Mutating a nanobody against a Halieaceae short-chain dehydrogenase

The target was a short-chain dehydrogenase from Halieaceae, possibly one domain of the protein: MHPIAILTGASSGIGAAAAEQFLEAQYTVINLSRRECPIPEVTTLTTDLSDTQSLANSSKALCEIVTARGVSSVCLVHNASLMLKDRCDTTDDEAMLQALSVNVLGINTLNRALLPLFPSTSSVLYVGSTLSEKAVAGAYSYIVSKHAQLGMMRATCQDLMGRGIHTALICPGFTDTSMLREHVGNDADVLSSLGEMNSYGRLVAPQEIADLIFWAHHHPVINGAVMHANLGQVEH

The starting binder was a nanobody (VHH): DVQLQASGGGSVQAGGSLRLSCVASQNVSELYAMGWYRQVPGSQRERVALIGYRRPYYAGSVEGRFTISRDNAKNSIYLQMNNLKPEDSAVYYCRAYYLDSYWGQGTQVTVSS

The two are predicted to dock like this:
Amino acid sequence: MHPIAILTGASSGIGAAAAEQFLEAQYTVINLSRRECPIPEVTTLTTDLSDTQSLANSSKALCEIVTARGVSSVCLVHNASLMLKDRCDTTDDEAMLQALSVNVLGINTLNRALLPLFPSTSSVLYVGSTLSEKAVAGAYSYIVSKHAQLGMMRATCQDLMGRGIHTALICPGFTDTSMLREHVGNDADVLSSLGEMNSYGRLVAPQEIADLIFWAHHHPVINGAVMHANLGQVEH
Amino acid sequence: DVQLQASGGGSVQAGGSLRLSCVASQNVSELYAMGWYRQVPGSQRERVALIGYRRPYYAGSVEGRFTISRDNAKNSIYLQMNNLKPEDSAVYYCRAYYLDSYWGQGTQVTVSS
């Protein structure tokens, strides 16, 4: 048995936690990101999801890995994401294209290259957001792109009918990552305030999302599901 | 992108009171937190009070004397400052946390002995 996990954006946060979870289960783990994963056993293919040539080079390498003898299953986790701060009345076309290139088109390119090669028992998991179904002010292009990922997941479910390959969208709430902590200047009271926006009064741990990703790969019954992992975060 | 306008500074004698106001361009109920910071010349800004989603937080030096509050209808936060001391003299800034953090213009508070 030679199971493979391919994760985008596994250099930190949820992606790194997921990489650790799959390594503990004896998966070969491959990260696609601009920076190396700090976990030594994870192989990083340096990739810019917005760069057509970078993505083509990584896709070629992945195709060779996925078709290697003895590969029993592949879990593809679309976790890398770009969030711009913009509004519907000021976002220029270049900014919109940038968000869509990373969050939508890069995913599409990887799916097109890899999904034809996946054996049965494989999965394609999309890490969405509460903003895949909801909205807040000031994140216009991000919200558009995350709603698009919901559509991509649902279409993936229908297009892979009969292949024994399942999919889901996993929507985290505010998650305790170094990026979030830096955003608030490592202010413990601001972090507490963010946690108070859910019914548990705390931030989601990256490991909780990683556990859900790993579980979802092994449980095809959730094929096509939108899985909200936000501790009951308030809605606006 | 959140614009903040602070007001209410002035001069008072020690033991007096002032009320600072900060009006936000975005609905304050949607922000992650808002707060008041103060700065004396030559020092970094220090947080004095924060109003989070459910409750306020205060620096030890002002606890019991200052009260931060929110008025959603006026899209504002306030800092009621009672029993003022000369060491409370500073430029006071409001700050909002949302997708980024944003600062208002400072308002001078001067407490004379």

The site combined helical target residues, including H183, V184, D189, V190, S193, L194 and E196, with loop residues such as M83, K85, A137 and F174. The binder met it with all three CDR loops and its framework residue R47. Numbering runs sequentially along each chain, not by an antibody scheme.

All structures and binding outcomes here were computed, not measured. Each candidate was made from, and compared with, the template, meaning the best design up to that point. Mutations were always in the binder, and the residues they touched were the target's.

The first candidate carried D100G in CDR3, where the aspartate had formed a salt bridge with target K85 and packed and hydrogen-bonded against H183. Computed binding went up, and this became the template. Glycine only grazed those residues, so the contacts did not explain the gain, though a more flexible backbone may have suited the loop.

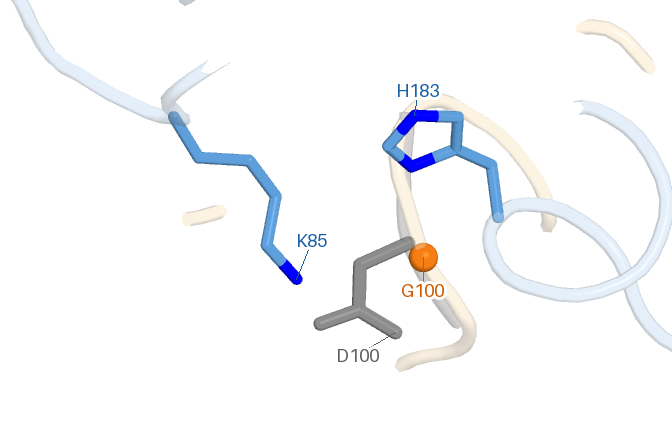
D100G beside target K85 and H183, with the old side chain gray, the new one orange and target residues blue. Throughout, dashed lines are the polar contacts of just the one model drawn; the discussion ignores those that don't recur across predictions.

Next came R54K with L99F. In CDR2, R54 had hydrogen-bonded to the backbone of target E196 and N198, while L99 in CDR3 had packed against M83, K85, G138 and A139. The pair scored below the template. Lysine lost those hydrogen bonds and phenylalanine shifted toward V136, so either could have been responsible.

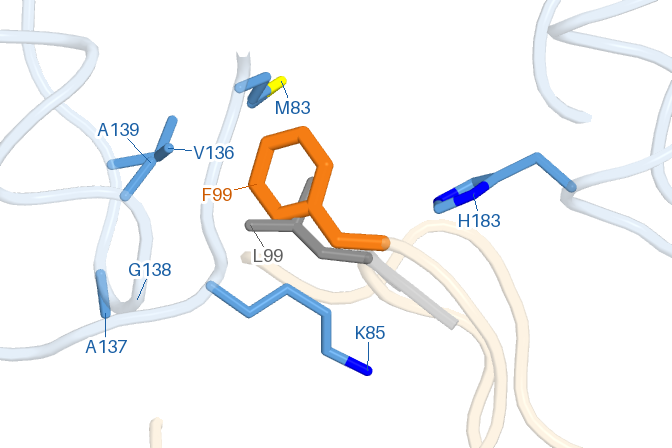
L99F among target M83, K85, V136, G138 and A139.

R54Y replaced the same arginine, which also lay against target E196. This candidate was predicted to bind more weakly. Tyrosine kept the packing but not the hydrogen bonds, suggesting that arginine's long, branched donor group mattered.

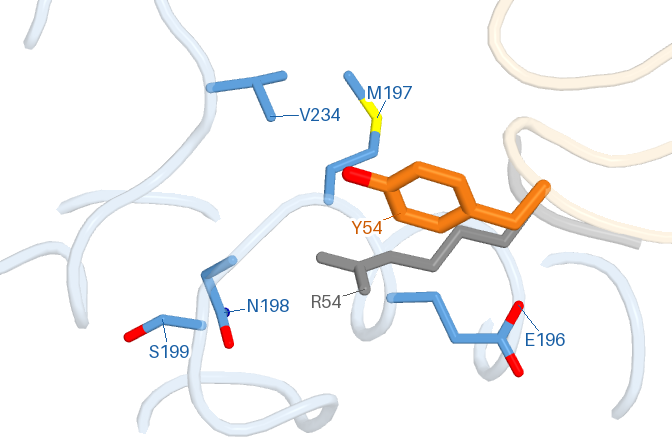
R54Y near target E196 and N198.

L99F was then tried alone, changing the leucine that lay between target M83, K85, G138 and A139. Computed binding went down. The ring touched M83 and V136 but left G138 and A139, probably fitting this hollow less well than leucine.

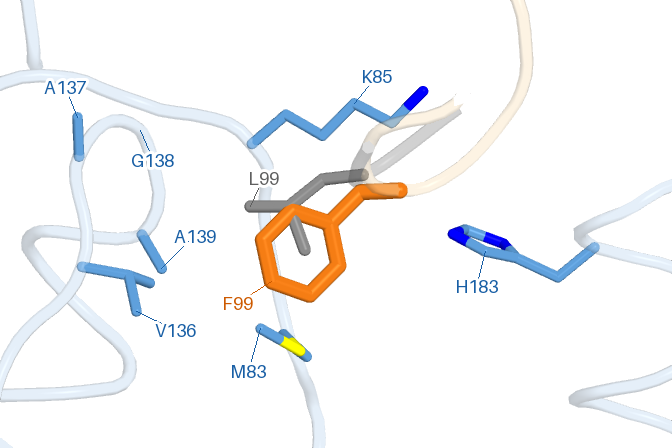
L99F with target M83, K85, V136, G138 and A139.

Y97F removed the hydroxyl from a CDR3 tyrosine resting on target V190. It scored below the template. Phenylalanine still rested on V190, leaving no evident reason for the drop.

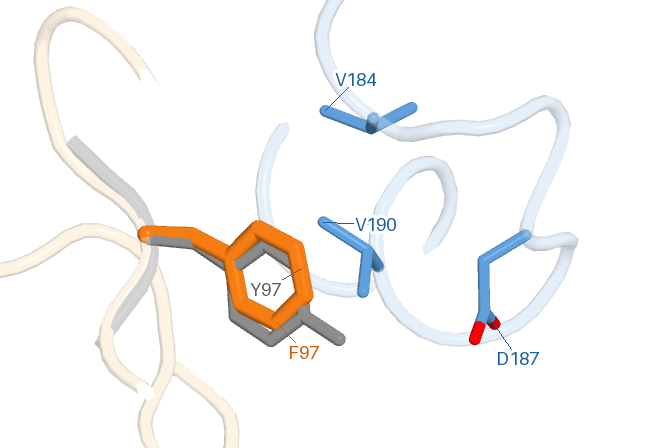
Y97F near target V184, D187 and V190.

Another candidate combined Y53R and L99I. Y53 in CDR2 had packed against target E196, M197 and V234, and L99 against the M83 and G138 region. It was predicted to bind far more weakly, with no reliable placement on the target. A charge beside nonpolar residues or isoleucine's different branching might have been the cause.

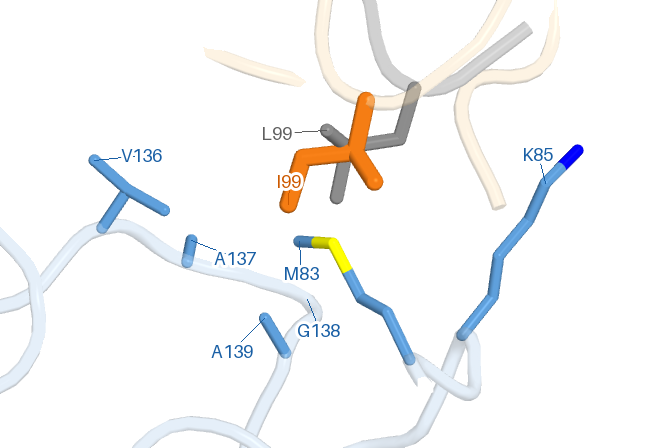
L99I among target M83, K85, G138 and A139.

Y98R changed a CDR3 tyrosine that packed on target A137 and hydrogen-bonded to its backbone. Computed binding fell sharply, and the complex could not be modelled with confidence. A flexible, charged chain was presumably a poor substitute for the ring on this small nonpolar patch.

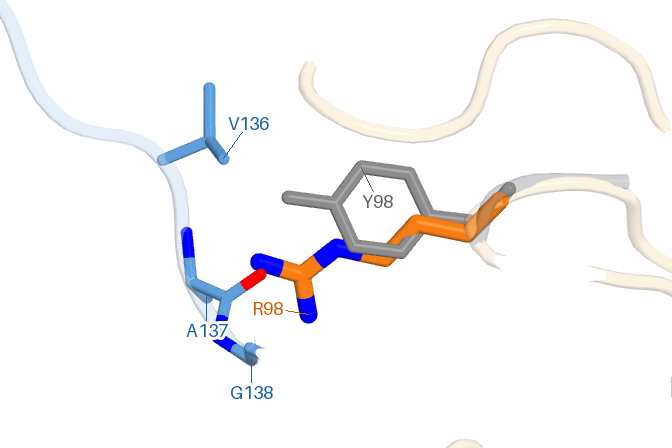
Y98R laid onto the template's pose, beside target V136, A137 and G138.

Y97F returned alongside S101Q. Y97 had rested on target V190, while S101 in CDR3 had only brushed H183. This candidate was predicted to bind more tightly and became the template. Both new side chains reached target V184, and F97 kept V190. Since Y97F alone had scored lower, the gain probably came from glutamine's longer reach or from the two acting together.

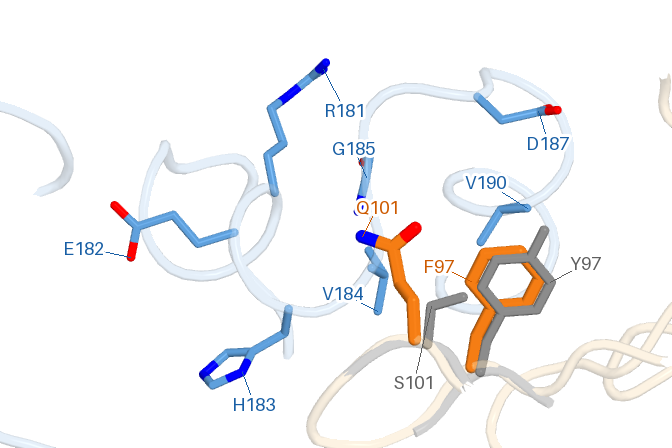
Y97F and S101Q around target H183, V184 and V190.

S29I was paired with L50F. S29 in CDR1 had lightly touched target H236, and L50 in CDR2 had packed on D189 and V190. The candidate scored far below the template and had no dependable pose. The larger ring may have crowded the target helix, but neither change was tested alone.

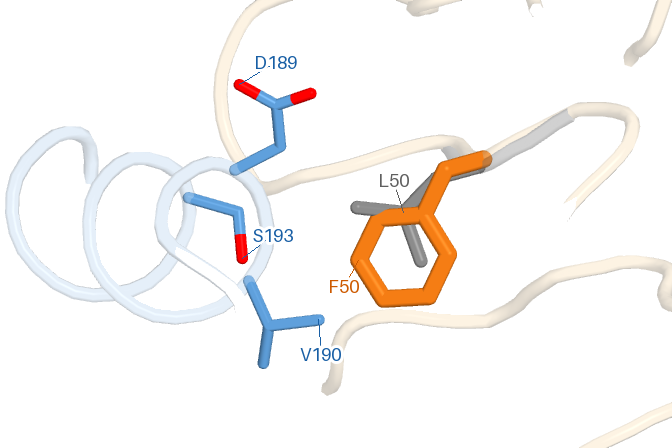
L50F laid onto the template's pose, near target D189, V190 and S193.

Y32W and A33N altered neighbors in CDR1. Y32 had nestled among target F174, V184 and L194, with A33 just reaching S193. Computed binding dropped steeply, and no convincing arrangement emerged. Enlarging both residues may have overfilled the space.

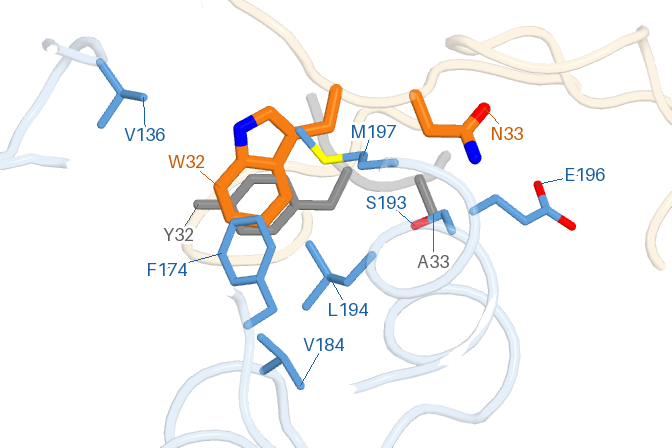
Y32W and A33N near target F174, V184, S193 and L194.

Y98W came with G100Q. Y98 had covered target V136 and A137, and G100 had skimmed K85 and H183. The pair was predicted to bind far more weakly. Tryptophan lay against K85 instead, losing the A137 hydrogen bond, while glutamine hardly met H183. Contacts also changed in CDR1 and CDR2, suggesting that the whole binder had shifted.

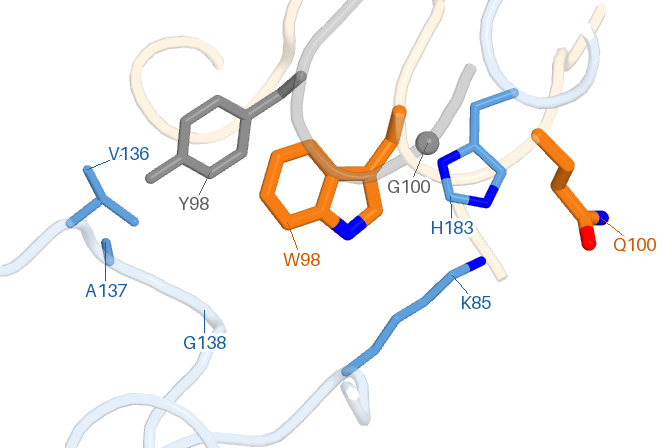
Y98W and G100Q with target K85, V136, A137 and H183.

Y57F and Y102F each removed a hydroxyl. Y57 in CDR2 had packed on target D189 and hydrogen-bonded to E196, whereas Y102 in CDR3 had scarcely touched K85. Computed binding rose sharply, making this the template. F57 stayed on D189, and F102 had no stable partner. Binder L99 and G100 gained backbone hydrogen bonds to target K85 and H183, so releasing E196 may have let CDR3 settle better.

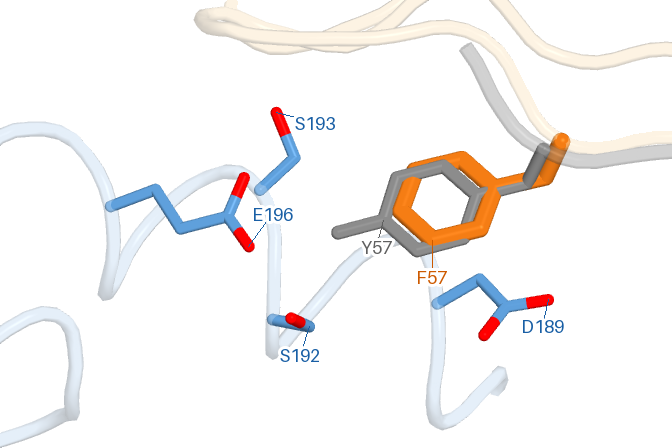
Y57F beside target D189 and E196.

F57Y put the hydroxyl back on the ring lying against target D189. It scored far below the template. The E196 hydrogen bond returned, but binder Y32 lost its contacts with target V184 and S193, and G100 lost its bond to H183. This reversal isolated position 57 as important, and suggested that an attractive local bond could hold the binder in a poorer overall position.

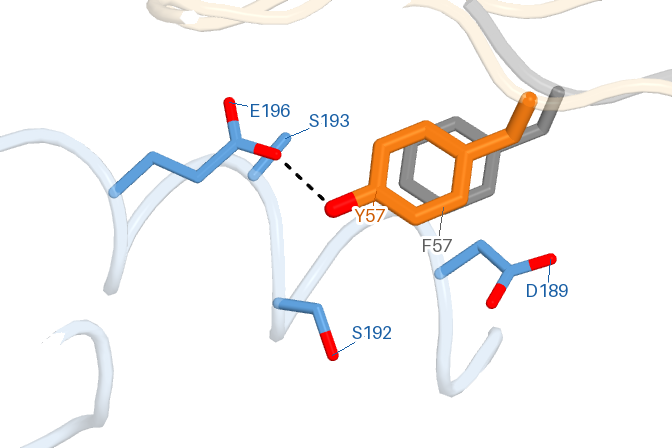
F57Y beside target D189, S193 and E196.

F57Y was also combined with F97I, changing the rings that sat on target D189 and on V184 and V190, respectively. Computed binding again fell a long way. Isoleucine kept both valines, while tyrosine bonded to E196 and binder Y32 lost the same contacts as before. F57Y could account for the drop, leaving isoleucine's effect uncertain.

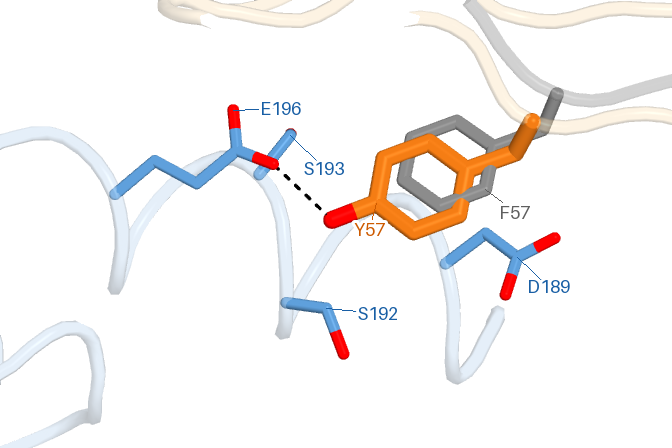
F57Y near target D189, S192 and E196.

G52N and R55Y both lay in CDR2, where G52 had grazed target S193 and R55 had formed a salt bridge with E196. The candidate was predicted to bind far more weakly and could not be placed reliably. Crowding at the glycine and loss of the charge pair were both plausible causes.

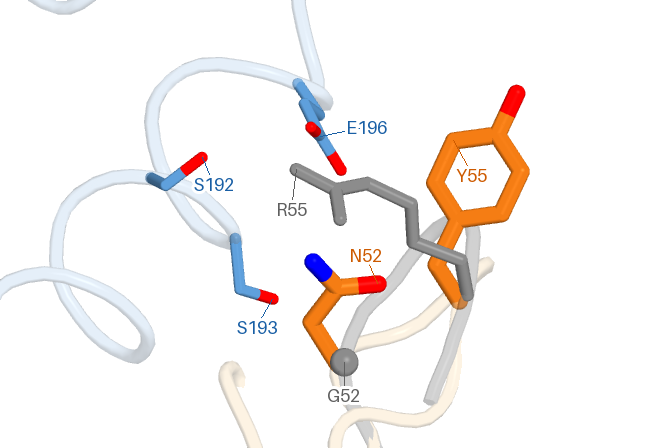
G52N and R55Y laid onto the template's pose, near target S193 and E196.

Y32W was then joined with R54K. Y32 had packed on target F174, V184 and L194, and R54 had bonded to the backbone of E196 and N198. This scored below the template. Tryptophan kept that packing and added L180, but the position's backbone bond to S193 disappeared, as did the arginine's hydrogen bonds. The extra packing apparently did not offset these losses.

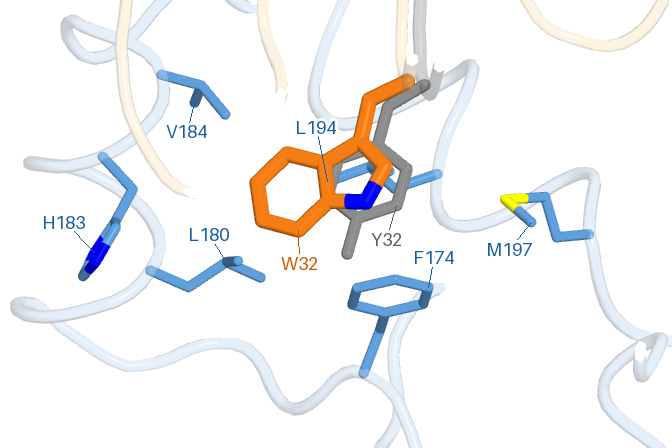
Y32W among target F174, L180, V184 and L194.

L50W and G52Y enlarged the residues that had met target D189 and V190, and S193, respectively. Computed binding went far down, with no trustworthy pose. Two bulky rings probably could not fit so close to the helix.

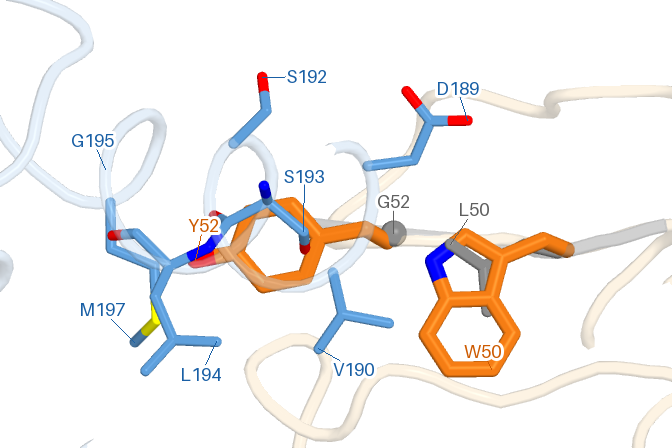
G52Y and L50W laid onto the template's pose, along target D189, V190 and S193.

The best design carried Y57F, Y97F, D100G, S101Q and Y102F. It had a confidently modelled interface and was predicted to bind far more tightly than the start: DVQLQASGGGSVQAGGSLRLSCVASQNVSELYAMGWYRQVPGSQRERVALIGYRRPFYAGSVEGRFTISRDNAKNSIYLQMNNLKPEDSAVYYCRAFYLGQFWGQGTQVTVSS

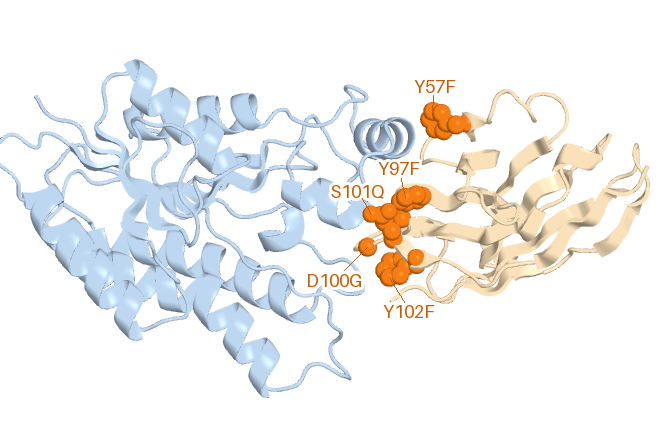
The final complex, with the target pale blue, the binder pale orange and side chains that differ from the start as orange spheres.

For this target, the predictions favored nonpolar packing from the binder's Y32 on target F174, V184 and L194, from L50 on V190, and from Y53 on M197 and V234. They retained binder arginines at the acidic spots, with R47 facing D187 and D189, and R54 and R55 facing E196. In CDR3 they favored tyrosine at 98 against target A137, leucine at 99 against M83 and G138, glycine at 100 beside H183, and F97 together with Q101 on V184. Position 57 clearly preferred phenylalanine, despite tyrosine's hydrogen bond.

The predictions argued against that hydroxyl and against replacing binder R54, Y98 or L99 with the residues tried. Added bulk at binder positions 32, 50 and 52 also fared poorly, although it was only ever tested alongside another mutation.